# Editing a minibinder against PigG

PigG is a probable acyl carrier protein from bacteria.

Target sequence: MLESKLINHIATQFLDGEKDGLDSQTPLFELNIVDSAAIFDLVDFLRQESKVSIGMQEIHPANFATVQSMVALVQRLKAHPEQGGAA

Starting minibinder, 64 residues: MNDKERKELLLYLEIEILLIKGKKAIKNGDGKAEKYLKEFEKLVKEYPEEAKEYFEELMEFLKR

Co-folded model of the target and the binder:
């Protein structure tokens, strides 16, 4: 559910709506789909869609390298809300 | 977050992303490794305190 919403969001924002070749394991930085500035867009999207608190300590590339990484981040923060910190 | 924290975060995100791209290009043996090394050297010249250790990590990876 979040996975497909993330794929759609990334295709819309960064790939002109094209989803061919984009899946949960696609390496977003290596293929130049997402850059450093795009991480802030993704953080805002994840906060809005999943209602999780995402603090500065979570904003690093490993968490945003793939759609799968972002899904795992959200799952962890839902299971451990204290790790999200004040945002 | 304040403007200073945002600018610093963006710098480290850029450095770390270049490290990811550089390591992948070296591993794959494609022609992009030189491009990322040049981009990284530019960052080290501009932000030596922030980027130098990451560049050293990339250079150690290259030696493998």
């Amino acid at each position: 559910m979040l996975e497909s919403k993330l794929i759609n969001h990334i295709a819309t924002q960064f790939l002109d709506g094209e989803k061919d070749g984009l899946d949960s394991q696609t390496p977003l930085f290596e293929l130049n789909i997402v850059d450093s500035a795009a991480i802030f867009d993704l953080v805002d999207f994840l906060r809005q869609e999943s209602k999780v608190s995402i603090g500065m300590q979570e904003i690093h590339p490993a968490n945003f390298a793939t759609v799968q990484s972002m899904v795992a981040l959200v799952q962890r923060l839902k299971a451990h809300p204290e790790q999200g910190g004040a945002a | 977050m304040n403007d200073k924290e945002r600018k610093e975060l963006l710098l480290y995100l850029e450095i770390e992303i270049l490290l990811i791209k550089g390591k992948k290009a070296i591993k794959n043996g494609d022609g992009k490794a030189e491009k990322y090394l040049k981009e990284f050297e530019k960052l080290v010249k501009e932000y030596p305190e922030e980027a130098k250790e990451y560049f050293e990590e990339l250079m150690e990876f290259l030696k493998r």

The site on PigG combines helical residues S36, I39, F40, M56 and P61 with loop residues F29, E30, N32, D35, I59 and H60. The binder lays its first helix across this partly hydrophobic surface. Below, residues belong to the binder unless marked as the target's.

All structures and outcomes here are computed predictions, not measurements. Each variant is compared with the incumbent, the best design so far.

## E53K

Q: Does binding rise after E53K?

A: No, predicted binding falls. Position 53, in helix 3, has no lasting target contact with either side chain, yet I20 loses touch with target E30. The charge reversal may act indirectly; the contacts don't show how.

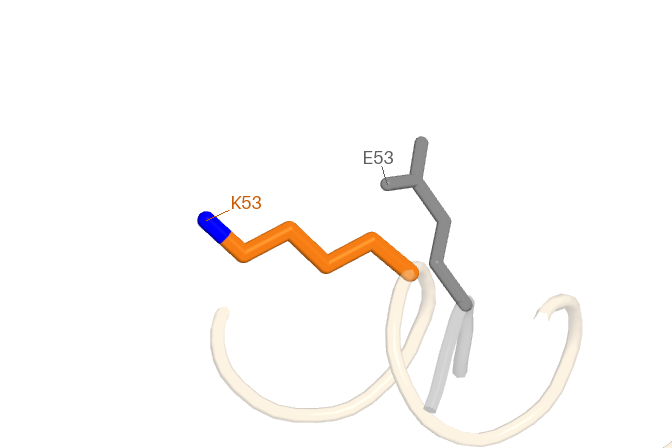
E53K, with no target residue in range; close-ups show old side chains in gray, new ones in orange and target residues in blue. Only one of the repeated predictions is pictured each time, with dashes for its possible hydrogen bonds; some don't hold up in repeat predictions, and the text doesn't count them.

## E5W, L10F, I17W and K24Y

Q: How does this variant bind compared with the incumbent?

A: Far more weakly, by prediction, with no reliable placement on PigG. In the incumbent's helix 1, E5 grazes target M56, L10 meets target S36 and F40, I17 sits against target F29, S36 and P61, and K24 touches target E30. Large aromatic rings may crowd this face, but no single edit can be blamed.

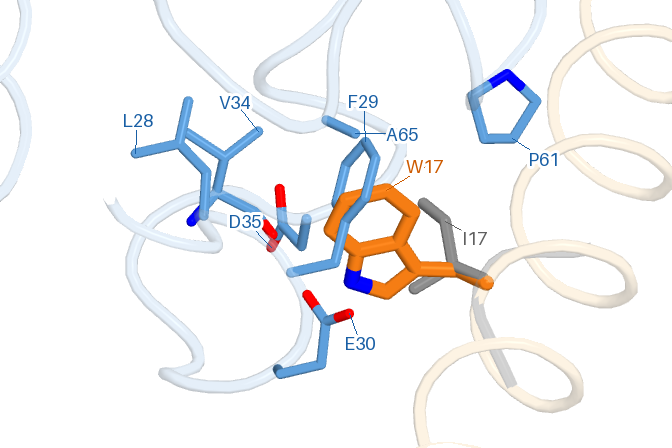
I17W, overlaid on the earlier pose, near target F29, E30, D35 and P61.

## L9K, E14L, E16Q and Y36S

Q: Is this variant an improvement over the incumbent?

A: No, it is a large predicted step backward, and its docking becomes uncertain. Beforehand, L9 rests on target F40 and I59 and E16 on target P61, while E14 and Y36 only brush target S36 and N32, respectively. Putting lysine's charge against hydrophobic side chains is a plausible cost, though the other edits may contribute.

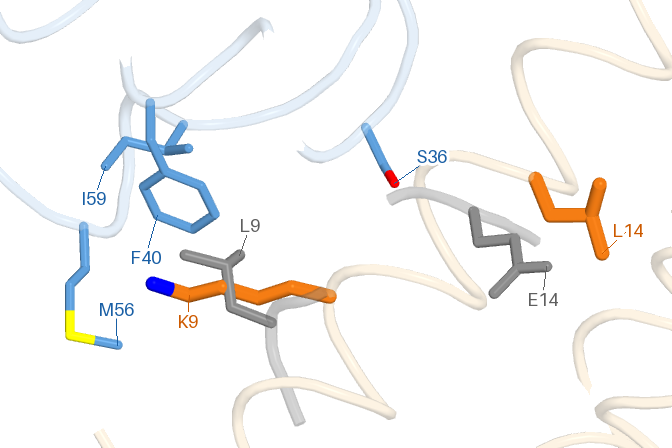
L9K and E14L, overlaid on the earlier pose, with target S36, F40, M56 and I59.

## L13T

Q: Is the binder improved by L13T?

A: It appears not; predicted binding worsens sharply. L13 lies midway along helix 1, nestled among target I39, F40, I59, H60 and P61. With threonine, no convincing complex emerges. Shorter, more polar and less suited to helices, it probably cannot fill leucine's place.

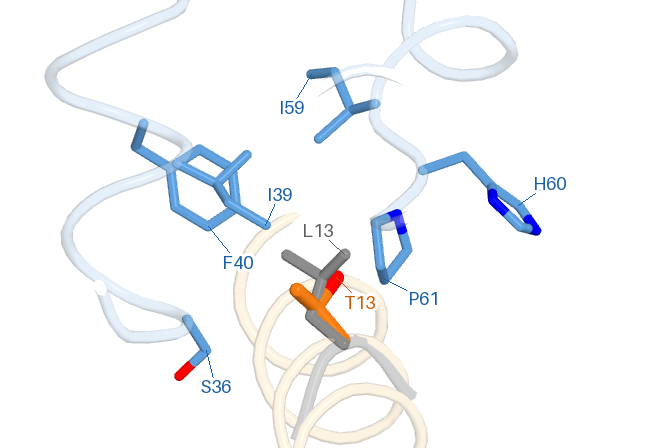
L13T among target I39, F40, I59, H60 and P61.

## E5M, L13A, E14T and E16Y

Q: Do these edits damage binding?

A: They do; modelled binding suffers badly, and the binder has no dependable pose. Alanine removes most of the side chain that L13 sets between target F40 and P61. That fits the threonine result, although tyrosine beside target P61, or the edits near target M56 and S36, could also hurt.

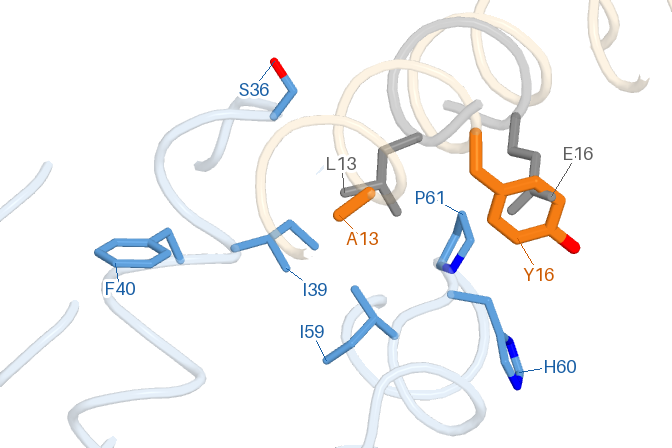
L13A and E16Y with target I39, F40, I59, H60 and P61.

## L9S

Q: Which binds more tightly, the L9S variant or the incumbent?

A: The incumbent, by a wide predicted margin. L9, a helical turn from L13, covers target F40 and I59, whereas the serine variant cannot be placed with confidence. A small hydroxyl side chain is probably poor cover for this greasy patch, consistent with the earlier variant containing L9K.

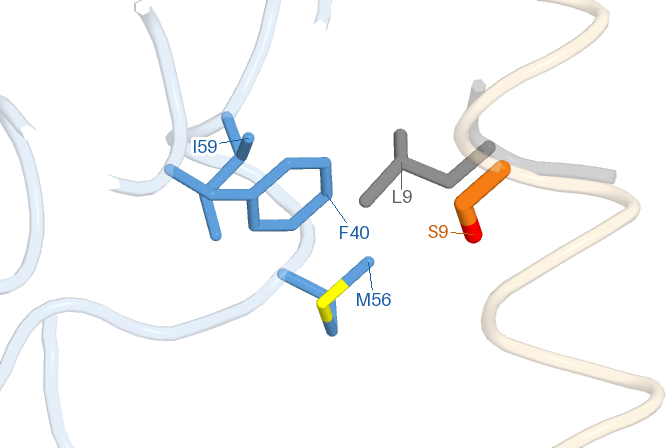
L9S beside target F40, M56 and I59.

## E16D

Q: Does binding rise after E16D?

A: No, computed binding falls. E16 leans on target P61, and with aspartate the pose becomes uncertain. The charge is unchanged, so shorter reach or a weaker preference for helices may be the cost in this particular sequence.

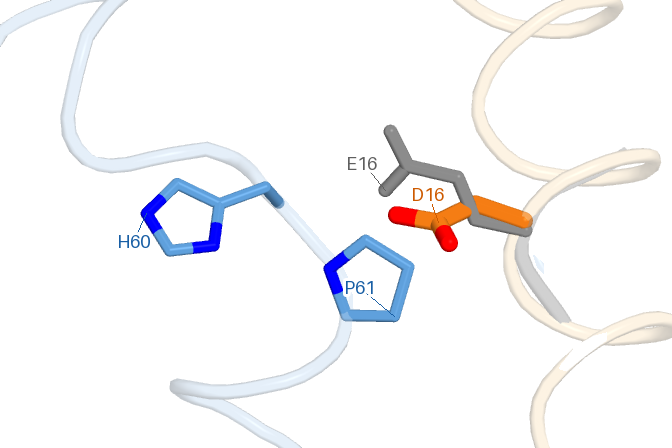
E16D beside target H60 and P61.

## K21G

Q: How does the K21G variant bind compared with the incumbent?

A: It is predicted to bind far more weakly, with no clear docking position. K21 lies against target F29 and hydrogen bonds to target N32, a pairing that suits lysine's hydrocarbon stem and polar tip. Glycine offers neither and may also loosen helix 1.

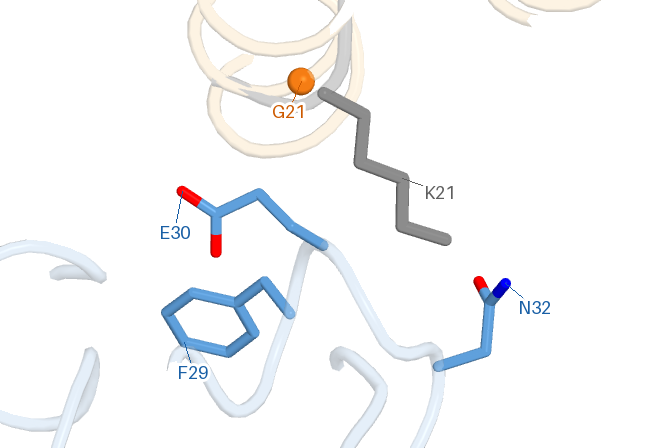
K21G, overlaid on the earlier pose, with target F29, E30 and N32.

## D3P, L10K, E16D and L43Y

Q: Is this variant an improvement over the incumbent, still the starting design?

A: Yes, a predicted improvement, and all four edits carry forward. Where L10 touches target S36 and F40, K10 touches target A37 and F40, its stem presumably standing in for leucine. D16 keeps the contact with target P61. Positions 3, at the start of helix 1, and 43, in helix 2, stay off the interface.

Elsewhere, I17 gains target D35, I20 shifts from target E30 to target P61, and K24 forms a salt bridge with target E30. Since E16D alone hurts, its companions apparently offset or alter its effect, but none can be singled out.

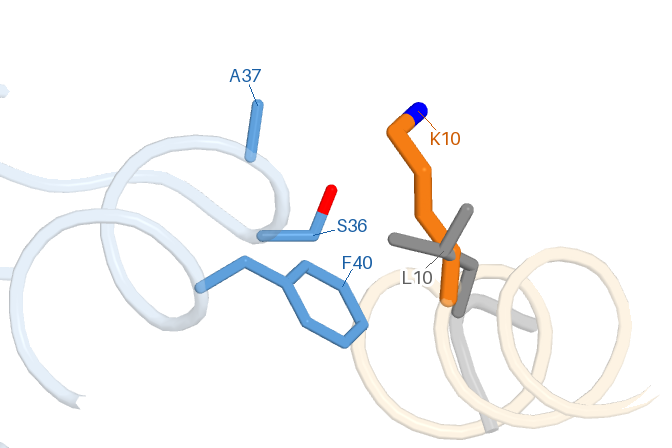
L10K with target S36, A37 and F40.

## K38A

Q: Is the binder improved by K38A?

A: It appears not; predicted binding barely changes, and the incumbent stays. Neither lysine nor alanine at this helix 2 position engages PigG steadily, which probably explains the tolerance.

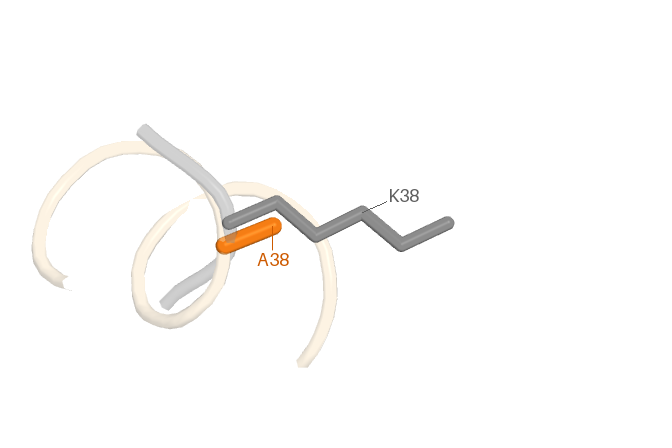
K38A, with no target residue close enough to draw.

## E14D

Q: Does E14D damage binding?

A: It doesn't; predicted binding improves, and D14 is kept. In the incumbent, E14 already hydrogen bonds to target S36, and aspartate preserves that bond. Target S36 also gains a hydrogen bond from K10 and a contact from L13, while K24 loses its salt bridge to target E30. The shorter acid may let helix 1 settle closer around the target's serine.

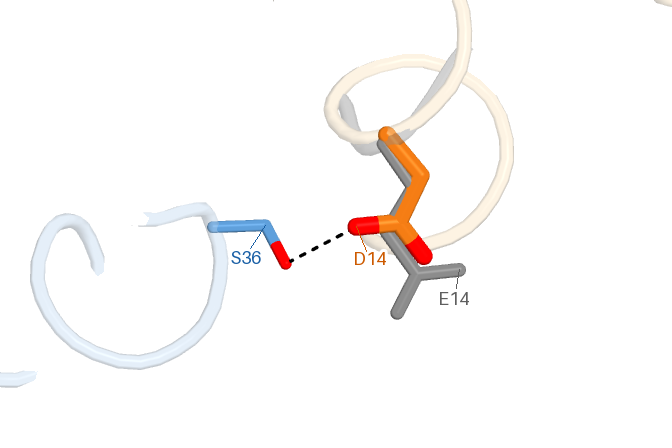
E14D beside target S36.

## L9I, K10E, L13Q and K24R

Q: Which binds more tightly, this variant or the incumbent?

A: The incumbent is expected to, by far. The variant adopts a different pose in which none of the edited residues holds a target contact. Gone are L9's and L13's hydrophobic packing, K10's bond to target S36 and K24's contact with target E30. Polar glutamine at position 13 is a reasonable suspect given L13T, but its effect is not isolated.

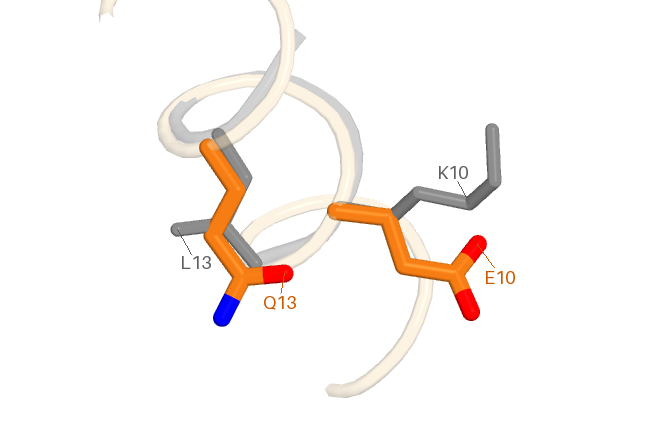
L13Q and K10E, with the old binder overlaid on the new pose and no target residue in range.

## Y12Q

Q: Does binding rise after Y12Q?

A: No, it falls steeply in the prediction. Neither side chain makes a persistent target contact, but I17 loses target P61 while I20 gains target E30. Tyrosine might help support helix 1 within the binder, though these small shifts don't explain so large a drop.

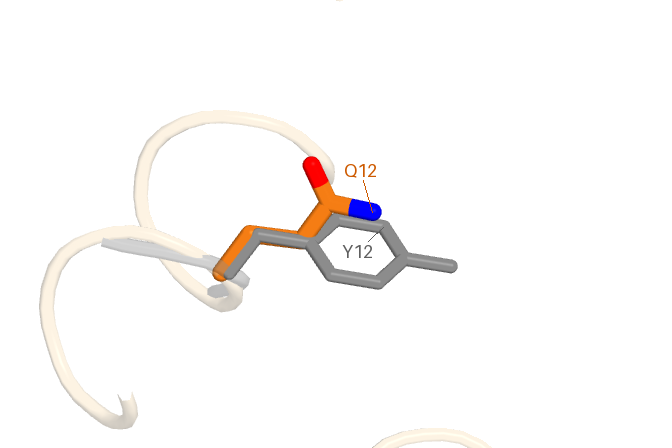
Y12Q, with no target residue near enough to show.

## K24S

Q: How does the K24S variant bind compared with the incumbent?

A: It is predicted to bind more tightly and becomes the incumbent. Serine keeps the contact with target E30, and lysine's salt bridge is already gone. I20 now reaches target F29 and E30, and Y36 in helix 2 hydrogen bonds to target N32. A smaller residue may let this end of the binder approach the target's loop.

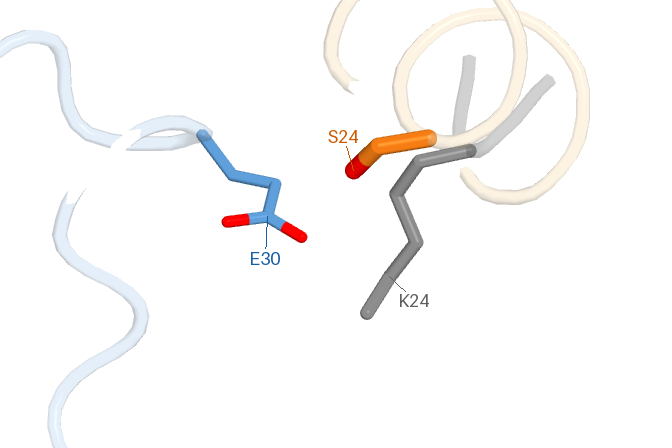
K24S beside target E30.

## K4N

Q: Is the K4N variant an improvement over the incumbent?

A: No, its modelled binding is on par, so K4 stays. This position, early in helix 1, has no regular contact with PigG in either form, and its charge seems to matter little.

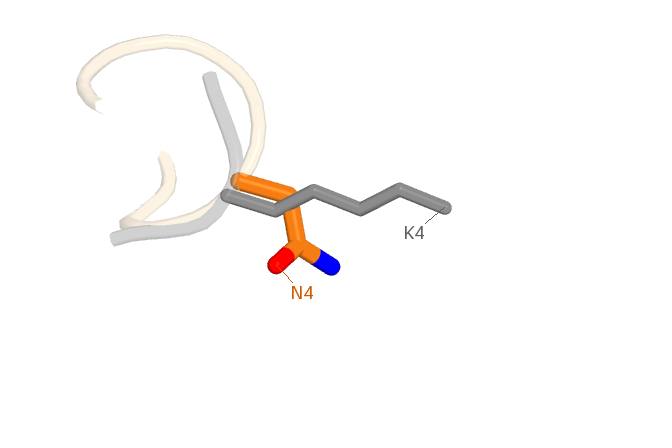
K4N, with no target residue in range.

## I20N

Q: Is the binder improved by I20N?

A: It appears not; predicted binding worsens. Isoleucine spans target F29, E30 and P61, and asparagine holds none of them. L13 also loses target S36, I17 loses target D35 and S24 loses target E30. Hydrophobic packing here may therefore help seat much of the helix.

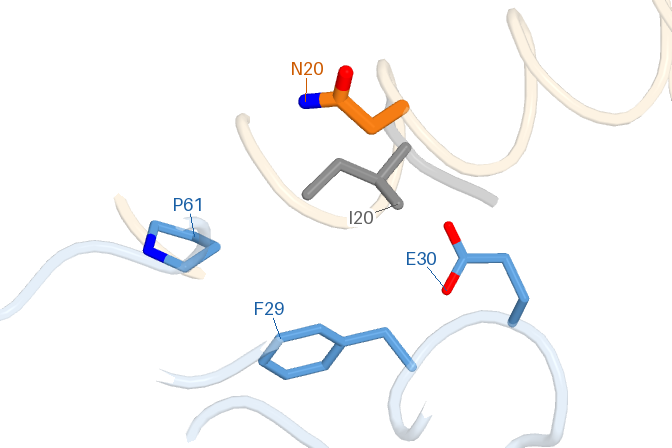
I20N with target F29, E30 and P61.

## E50H

Q: Does E50H damage binding?

A: It does; computed binding suffers, and the edit is dropped. Position 50, in helix 3, is off the interface before and after, yet Y36 loses its hydrogen bond to target N32. As with E53K, an acid is removed from this helix, but the link to the interface is unclear.

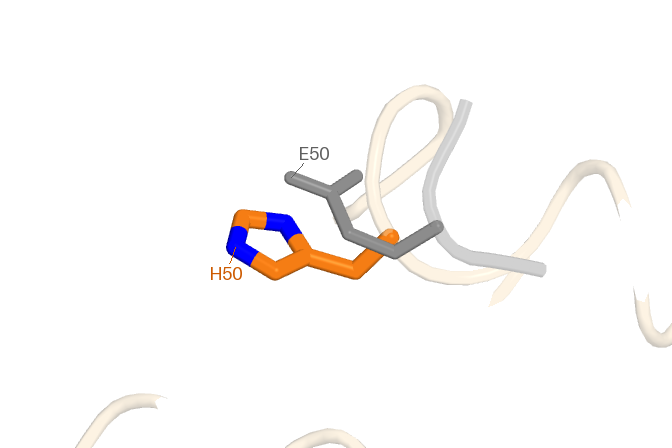
E50H, with no target residue close enough to draw.

## The final design

The best design overall is the K24S variant, which also carries D3P, L10K, E14D, E16D and L43Y. Its predicted binding is far better than the starting design's, and its interface is modelled with confidence.

Final sequence: MNPKERKELKLYLDIDILLIKGKSAIKNGDGKAEKYLKEFEKYVKEYPEEAKEYFEELMEFLKR

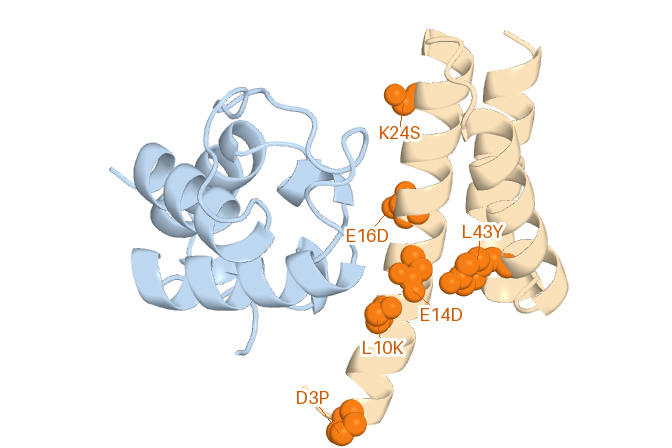
The whole final complex, with PigG in pale blue, the binder in pale orange and side chains that differ from the start as orange spheres.

## What PigG wants from a binder

The predictions favor a helix with a stripe of medium-sized hydrophobic side chains. L9 and L13 cover the patch around target F40 and I59, while I17 and I20 cover target F29 and P61.

Around that stripe, they favor polar partners of suitable length. K10 and the short acid D14 hydrogen bond to target S36, K21 and Y36 do the same with target N32, and a small serine at position 24 sits beside target E30.

They disfavor small or polar replacements at positions 9 and 13, asparagine at 20, glycine at 21, and several bulky aromatics added to the binding face together. Away from the interface, positions 4 and 38 tolerate the edits tried, but Y12, E50 and E53 are best kept even though they make no steady contact with PigG.